# Fitting a minibinder to a Rotaria papain-family protein

A phenylalanine on a β-strand, with tyrosines nearby, gave an aromatic character to one face of the target, a peptidase C1A papain C-terminal domain-containing protein from Rotaria.

Target sequence: MPVHIGEKLYKRAPTNDEVALKTLLRKHGPMFIAFNVGNQKSASSLQIDISKIFNSYSSGIFDVPGCNERPLQNHAMLLVGYGHDKITGLDYWKVKNSWSTRWGENGFIRIRRGVNMGGIATNAYYIGSLSLS

The starting minibinder had 63 residues and three helices: MDDEEFEEFRKKVSYIDISEIKKMEDDIVKGLREDGSSDKQIESFKKGFKAAVKYLIEYFKNN

Predicted structure:
């Protein structure tokens, strides 16, 4: 089995490309992502306190305008899946957060897919050493 | 076929090299500093990153 000795065994997904992110997730499995969970300022004039909204997330699909603009990704999570919610009509990413099972949906968050919410596709990484077909 | 995708991933995760995960953290942190992240933001990122790695390892150890 080929292993890239002395080379990087992880690779960055194409920046801001959620179609590629979906393909890579299917091919290589869960991916490390960086996400904008706020720091009192959004990247835009919206002045939204993303940190308060994210900290209090309990259920549903996270869809916060302004979270996807020039995001400074300051929190790492694990992208584990994706889906489509027939009730809301929204596509989503399924992401594991590290803040206990009492946060969100048993420790997970569904994040709207298709708008680079929170910069989810900006600094995503997968394990390239799993280049086995 | 999400269930099938997870089964295929579980087999692949057994090849993750922990030393490469640390290098990945270092590279991302370097980029965050270049993009203007503060030391406090970077420490928060590192905590989340380590938790994600721990979750990934435990998830696939348990099949």
């Amino acid at each position: 089995m080929p292993v890239h000795i002395g080379e990087k065994l992880y690779k960055r997904a194409p920046t801001n490309d959620e179609v590629a992110l979906k393909t890579l997730l299917r091919k290589h499995g869960p991916m490390f992502i960086a996400f904008n969970v706020g720091n009192q300022k959004s990247a835009s004039s919206l002045q939204i306190d993303i940190s308060k909204i994210f900290n209090s997330y309990s259920s549903g699909i996270f869809d916060v305008p302004g979270c996807n603009e020039r995001p400074l990704q300051n929190h790492a999570m694990l992208l584990v899946g994706y889906g489509h919610d027939k009730i809301t009509g929204l596509d989503y990413w399924k992401v594991k957060n590290s803040w206990s099972t009492r946060w969100g949906e048993n420790g997970f968050i569904r994040i709207r897919r298709g708008v680079n919410m929170g910069g989810i596709a900006t600094n995503a990484y997968y394990i390239g050493s799993l280049s086995l077909s | 076929m999400d269930d099938e995708e997870f089964e295929e991933f579980r087999k692949k995760v057994s090849y993750i090299d922990i030393s490469e995960i640390k290098k990945m953290e270092d590279d991302i942190v370097k980029g965050l500093r270049e993009d203007g992240s503060s030391d406090k933001q970077i420490e928060s990122f590192k905590k989340g990153f380590k938790a994600a790695v721990k979750y990934l390892i435990e998830y696939f150890k348990n099949n």

Each step made one or more substitutions in the running best. All structures and effects on binding described here came from computation, with no measurement behind them.

## 1. K23G

K23G, in helix 2, left predicted affinity about the same. Neither the start nor the variant could be placed reliably on the target, so there were no contacts to interpret.

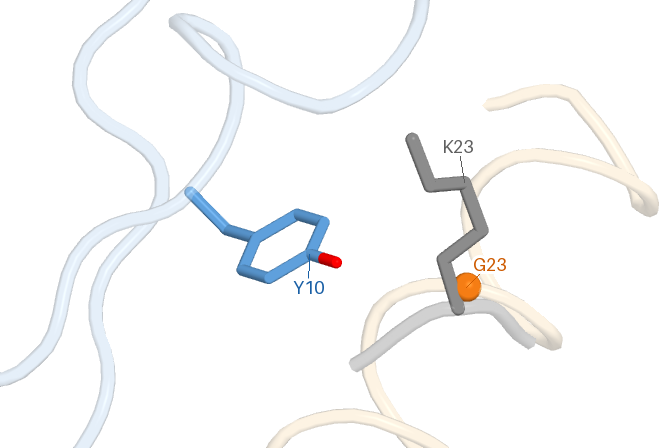
K23G near target Y10, with the old side chain gray, the new residue orange and the target blue. Each close-up shows one of several predicted models, with close polar atoms joined by dashes; the discussion ignores those that don't recur across predictions.

## 2. A51Q

With A51Q in helix 3, predicted affinity hardly moved. The longer, polar side chain left the docking unresolved.

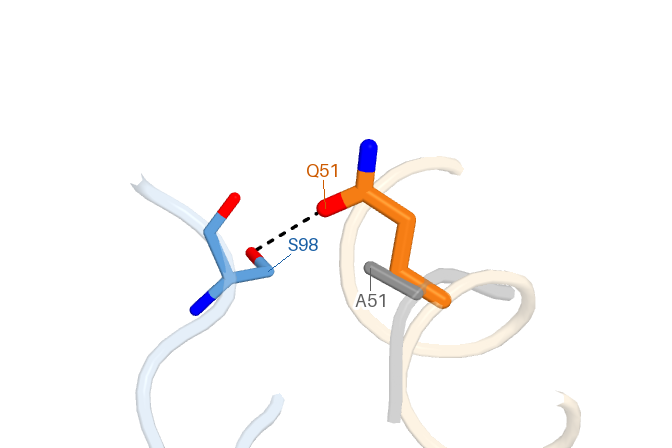
A51Q beside target S98.

## 3. F9E

Predicted affinity was similar after F9E. Trading a ring for a charge in helix 1 produced no dependable binding mode.

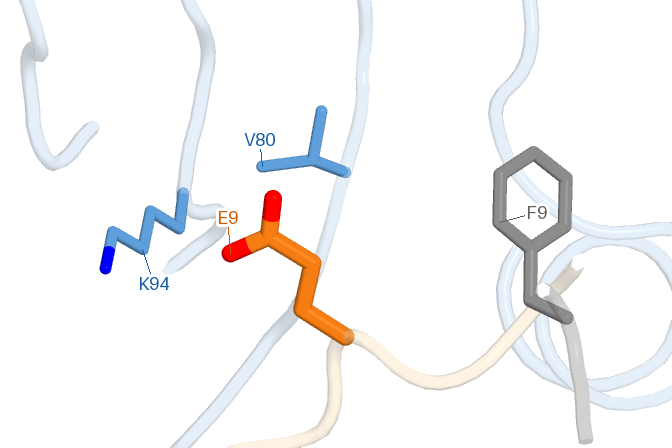
F9E with target V80 and K94, the old binder laid onto the new pose.

## 4. I21F + L32Y + F45Q + Y55E

I21F + L32Y + F45Q + Y55E lowered predicted affinity. Helix 2 gained aromatic rings while helix 3 lost them, but with both placements uncertain, contacts could not explain the drop. The start remained the running best.

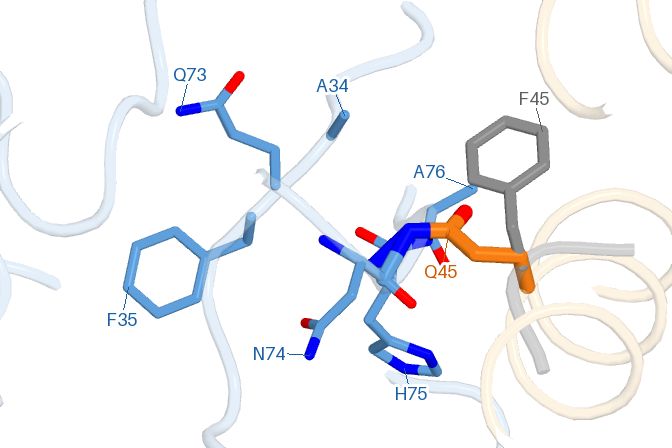
F45Q among target A34, N74, H75 and A76.

## 5. D17Y

The loop substitution D17Y made no appreciable difference to predicted affinity. With tyrosine replacing the acid, the binder's position was still in doubt.

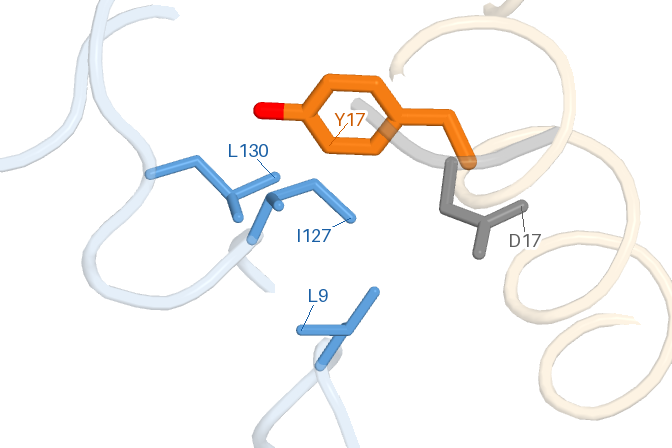
D17Y near target L9, I127 and L130.

## 6. G31N

G31N gave far higher predicted affinity and became the running best. The binder now had a defined position, with the new helix 2 amide hydrogen-bonded to target N123 and Y125. Those bonds probably fixed the register, and replacing a flexible glycine may also have steadied the helix.

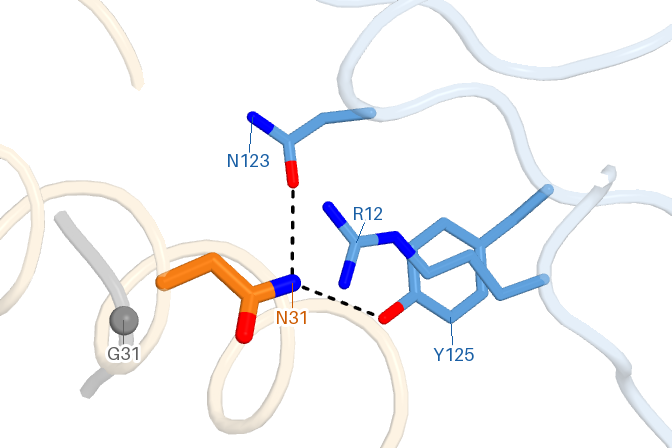
G31N with target R12, N123 and Y125.

## 7. K23A

K23A left predicted affinity essentially unchanged and was not kept. Alanine preserved both the backbone hydrogen bond and the packing with target Y10, suggesting that lysine's length and charge added little.

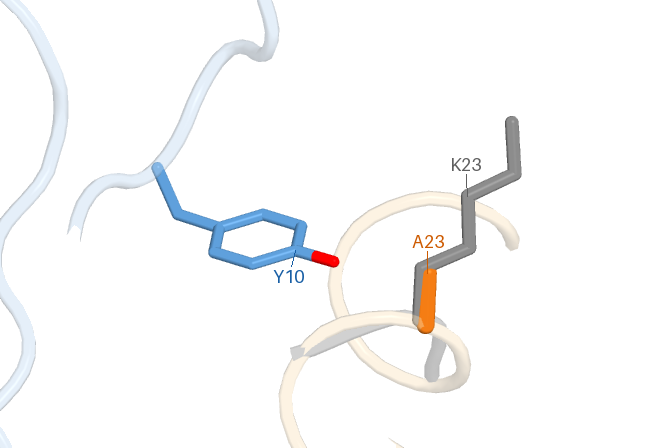
K23A beside target Y10.

## 8. L56Y

Predicted affinity was higher with L56Y, which was carried forward. From helix 3, leucine had rested against target F32 and L78; tyrosine kept both and reached P30 and I127, while binder Y59 and F60 also settled onto P30. The larger ring apparently covered this hydrophobic patch more fully.

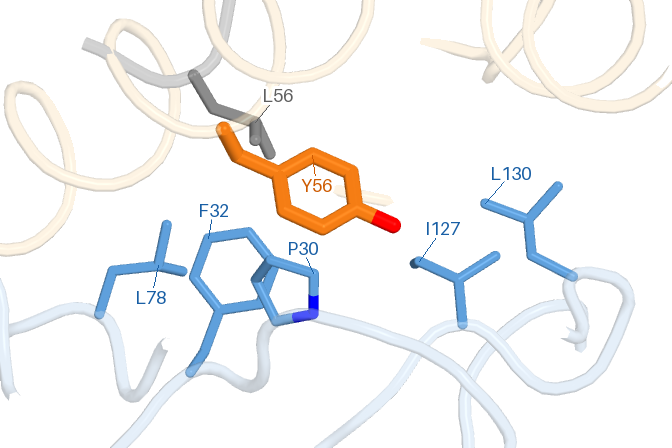
L56Y among target P30, F32, L78, I127 and L130.

## 9. E5A + K12L + D27Y + A52G

E5A + K12L + D27Y + A52G made predicted affinity far lower. Binder position 5 stayed clear of the target, and position 12 shifted from target L130 to S129. D27Y gave up a salt bridge to target K8 and a hydrogen bond to Y10. A52G reduced packing against target F32 and M77 to a graze of F32 and L78. Binder N31 also lost its bond to target N123, and no single cause could be isolated.

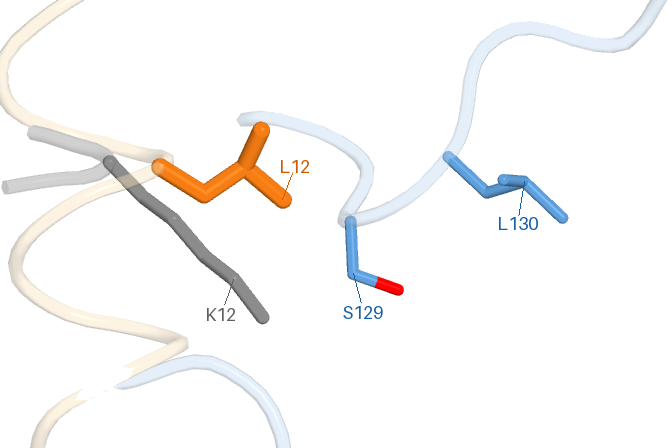
K12L near target S129 and L130.

## 10. D27S

D27S had little effect on predicted affinity, and aspartate stayed. Serine still lay against target Y10 and Y125, exchanging the polar links to K8 and Y10 for a hydrogen bond to Y125. The salt bridge thus seemed replaceable.

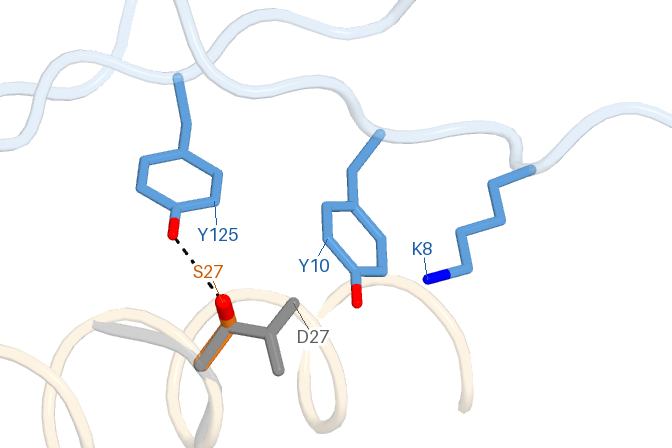
D27S with target K8, Y10 and Y125.

## 11. G36A

Predicted affinity held steady with G36A, which was not adopted. The glycine, in the loop between helices 2 and 3, had only brushed target L72, and alanine made no lasting contact.

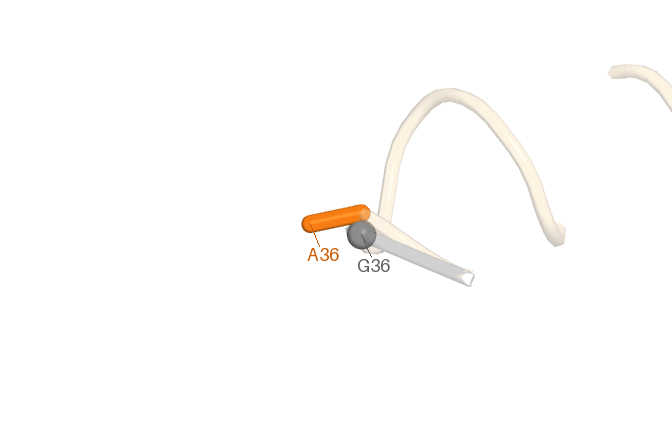
G36A, with no target residue close enough to be drawn.

## 12. N31L

N31L lowered predicted affinity. Leucine, similar in size but unable to form side-chain hydrogen bonds, merely skimmed target R12, N123 and Y125, and binder D27, I28 and L32 lost packing. New helix 1 contacts, including a salt bridge from E5 to target R26, did not compensate. This pointed to the amide itself as useful, and N31 stayed.

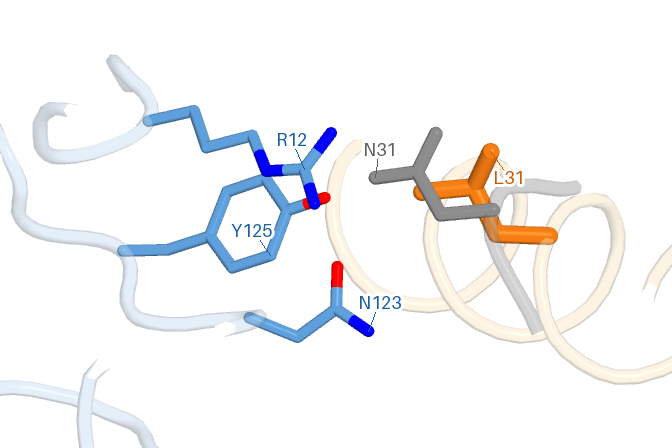
N31L with target R12, N123 and Y125.

## 13. F9W + E20Y + K23M + F45I

Predicted affinity was far lower for F9W + E20Y + K23M + F45I. Binder position 9 lost target L132, Y20 added a hydrogen bond to target H4, and M23 stayed against target Y10. In helix 3, F45 had nestled among target A34, N74, H75 and A76, with a main-chain hydrogen bond to N74. Isoleucine retained only the N74 packing, and binder Q41 and S44 let go of that residue. Losing the phenyl ring at 45 was a plausible cause, though never tested alone.

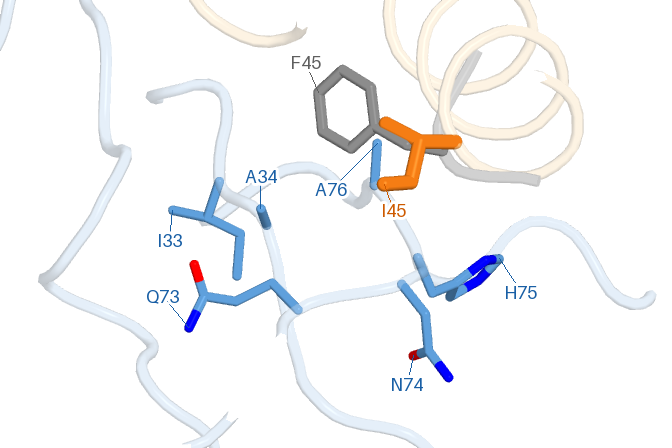
F45I among target A34, N74, H75 and A76.

## 14. V13A

V13A yielded comparable predicted affinity and was set aside. Either helix 1 side chain only grazed target L130, so there was probably little to lose.

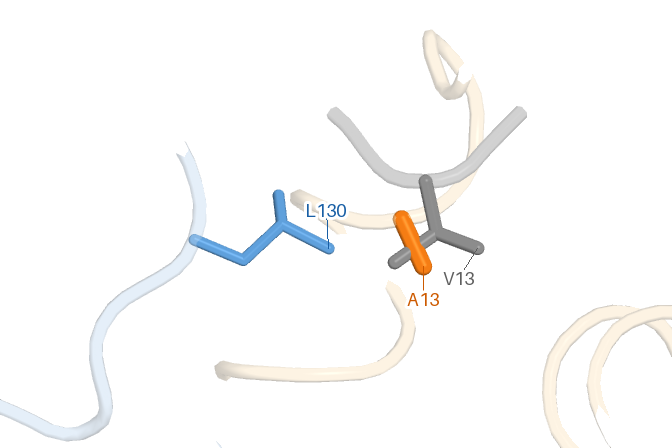
V13A near target L130.

## 15. D35E

After D35E, predicted affinity was much as before. Aspartate, at the end of helix 2, had lightly touched target L72 and N123. The longer glutamate hydrogen-bonded to N123, without evident benefit, and was not kept.

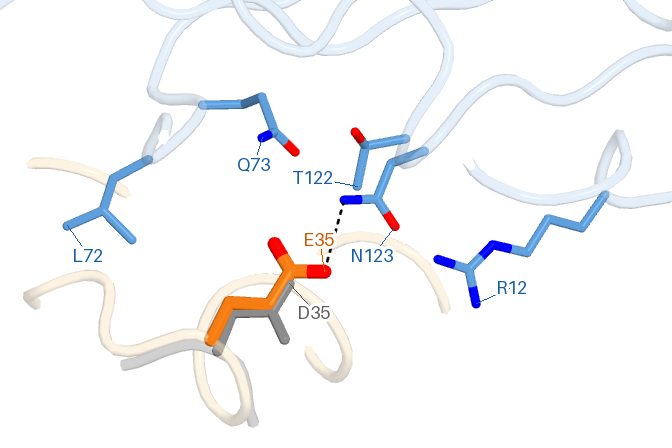
D35E with target R12, L72, Q73, T122 and N123.

## 16. Y59F

Y59F left predicted affinity level, and tyrosine stayed. Without its hydroxyl, this helix 3 residue came away from target P30, which binder M1 now touched. The Y59 contact had also vanished harmlessly in steps 11, 14 and 15, so it appeared dispensable.

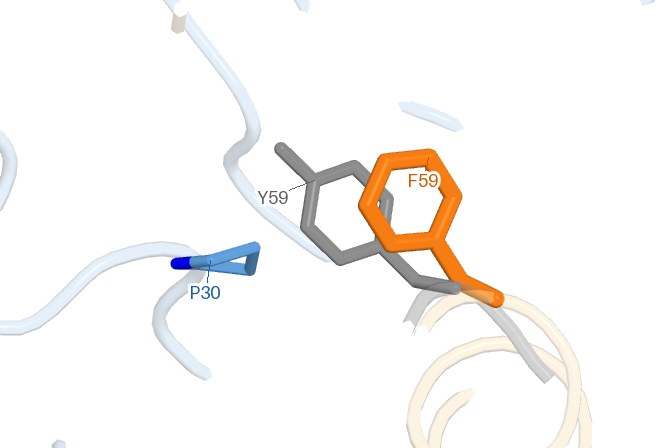
Y59F near target P30.

## 17. Q41D + A51I + Y56L + Y59F

Q41D + A51I + Y56L + Y59F gave lower predicted affinity. Binder D41 and F59 still met target N74 and P30, respectively, and I51 leaned more firmly on target S98. Leucine at 56, however, fell short of target I127, and binder F60 left P30. Reversing step 8 likely contributed, although the other substitutions could have too.

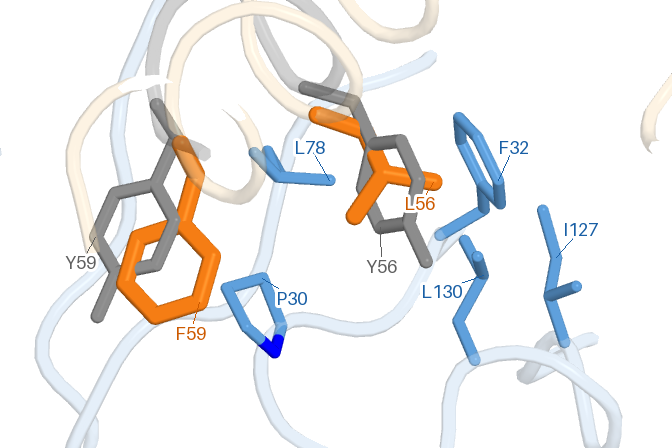
Y56L + Y59F with target P30, F32, L78, I127 and L130.

## 18. E20N + M24I + A51P + A52T

E20N + M24I + A51P + A52T gave higher predicted affinity, and all four joined the running best. In helix 2, N20 kept the packing against target L9, bonded to its backbone and reached Y10, while I24 preserved methionine's contacts with target Y10, F32 and Y125.

In helix 3, P51 sat against target S98, which alanine had scarcely reached. T52 retained target F32 and M77, added L78 and hydrogen-bonded to the A76 backbone, although binder V53 lost touch with F32. Threonine's methyl and hydroxyl plausibly suited a greasy surface edged by backbone, but the gain belonged to the whole set.

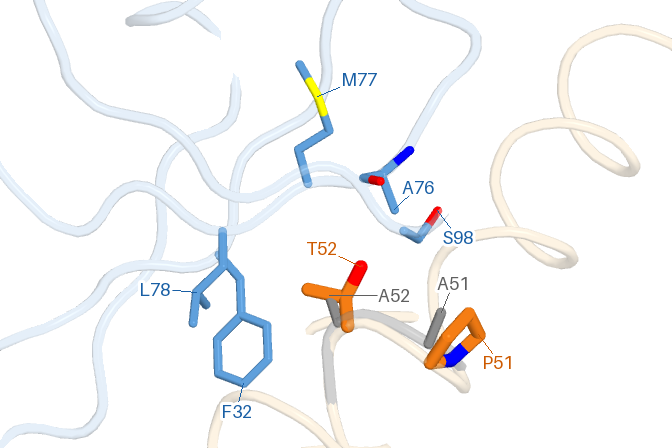
A51P + A52T with target F32, A76, M77, L78 and S98.

## 19. Q41L

Q41L made predicted affinity far lower and was discarded. Glutamine, early in helix 3, had lain against target N74; with leucine, the binder could no longer be docked reliably. Aspartate had preserved that contact in step 17, so polarity may have mattered, though the contacts did not explain so large a loss.

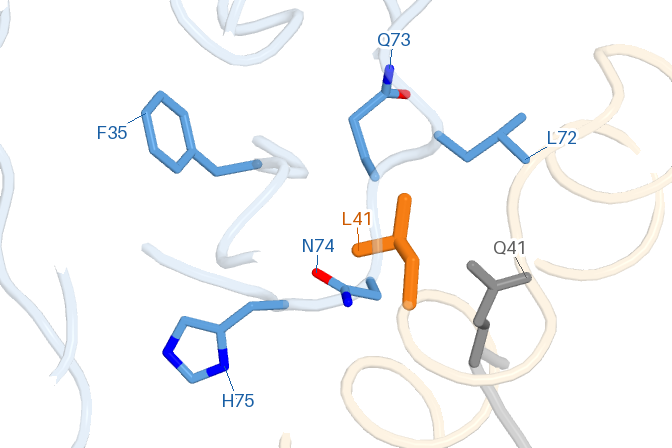
Q41L laid onto the earlier design's pose, with target F35, L72, Q73, N74 and H75.

## The final design and what the target favored

The best design came from step 18 and carried E20N + M24I + G31N + A51P + A52T + L56Y. Its interface was confidently modelled, and its predicted affinity was far higher than the start's.

Final sequence: MDDEEFEEFRKKVSYIDISNIKKIEDDIVKNLREDGSSDKQIESFKKGFKPTVKYYIEYFKNN

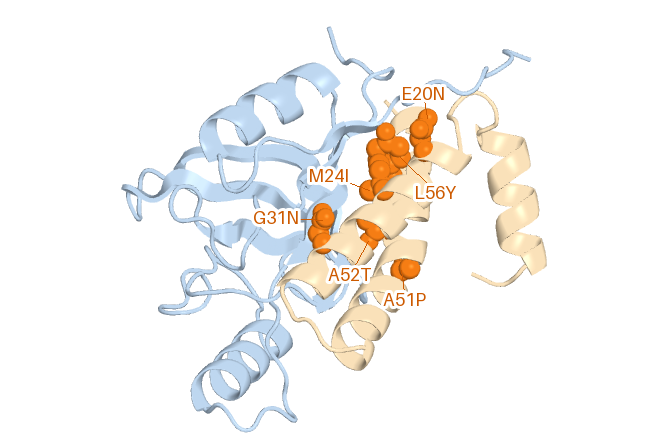
The final complex, with the target pale blue, the binder pale orange and side chains differing from the start as orange spheres.

The predictions favored two helices sharing the surface around target F32. Helix 2 did best with asparagine at 31, bonding to target N123 and Y125. Its hydrophobic residues at 21, 24 and 28 together covered target F32, Y10 and Y125, and a small polar residue sufficed at 27.

On helix 3, the clearest preferences were tyrosine at 56, spanning target P30, F32, L78 and I127, and glutamine at 41, beside target N74. Support for phenylalanine at 45, proline at 51 and threonine at 52, as for asparagine at 20 in helix 2, came only from combined substitutions.

Single substitutions at binder positions 13, 23, 35, 36 and 59 mattered little. The predictions argued against replacing the amides at 31 or 41 with leucine and, more tentatively, against shrinking the side chains at 45 or 52.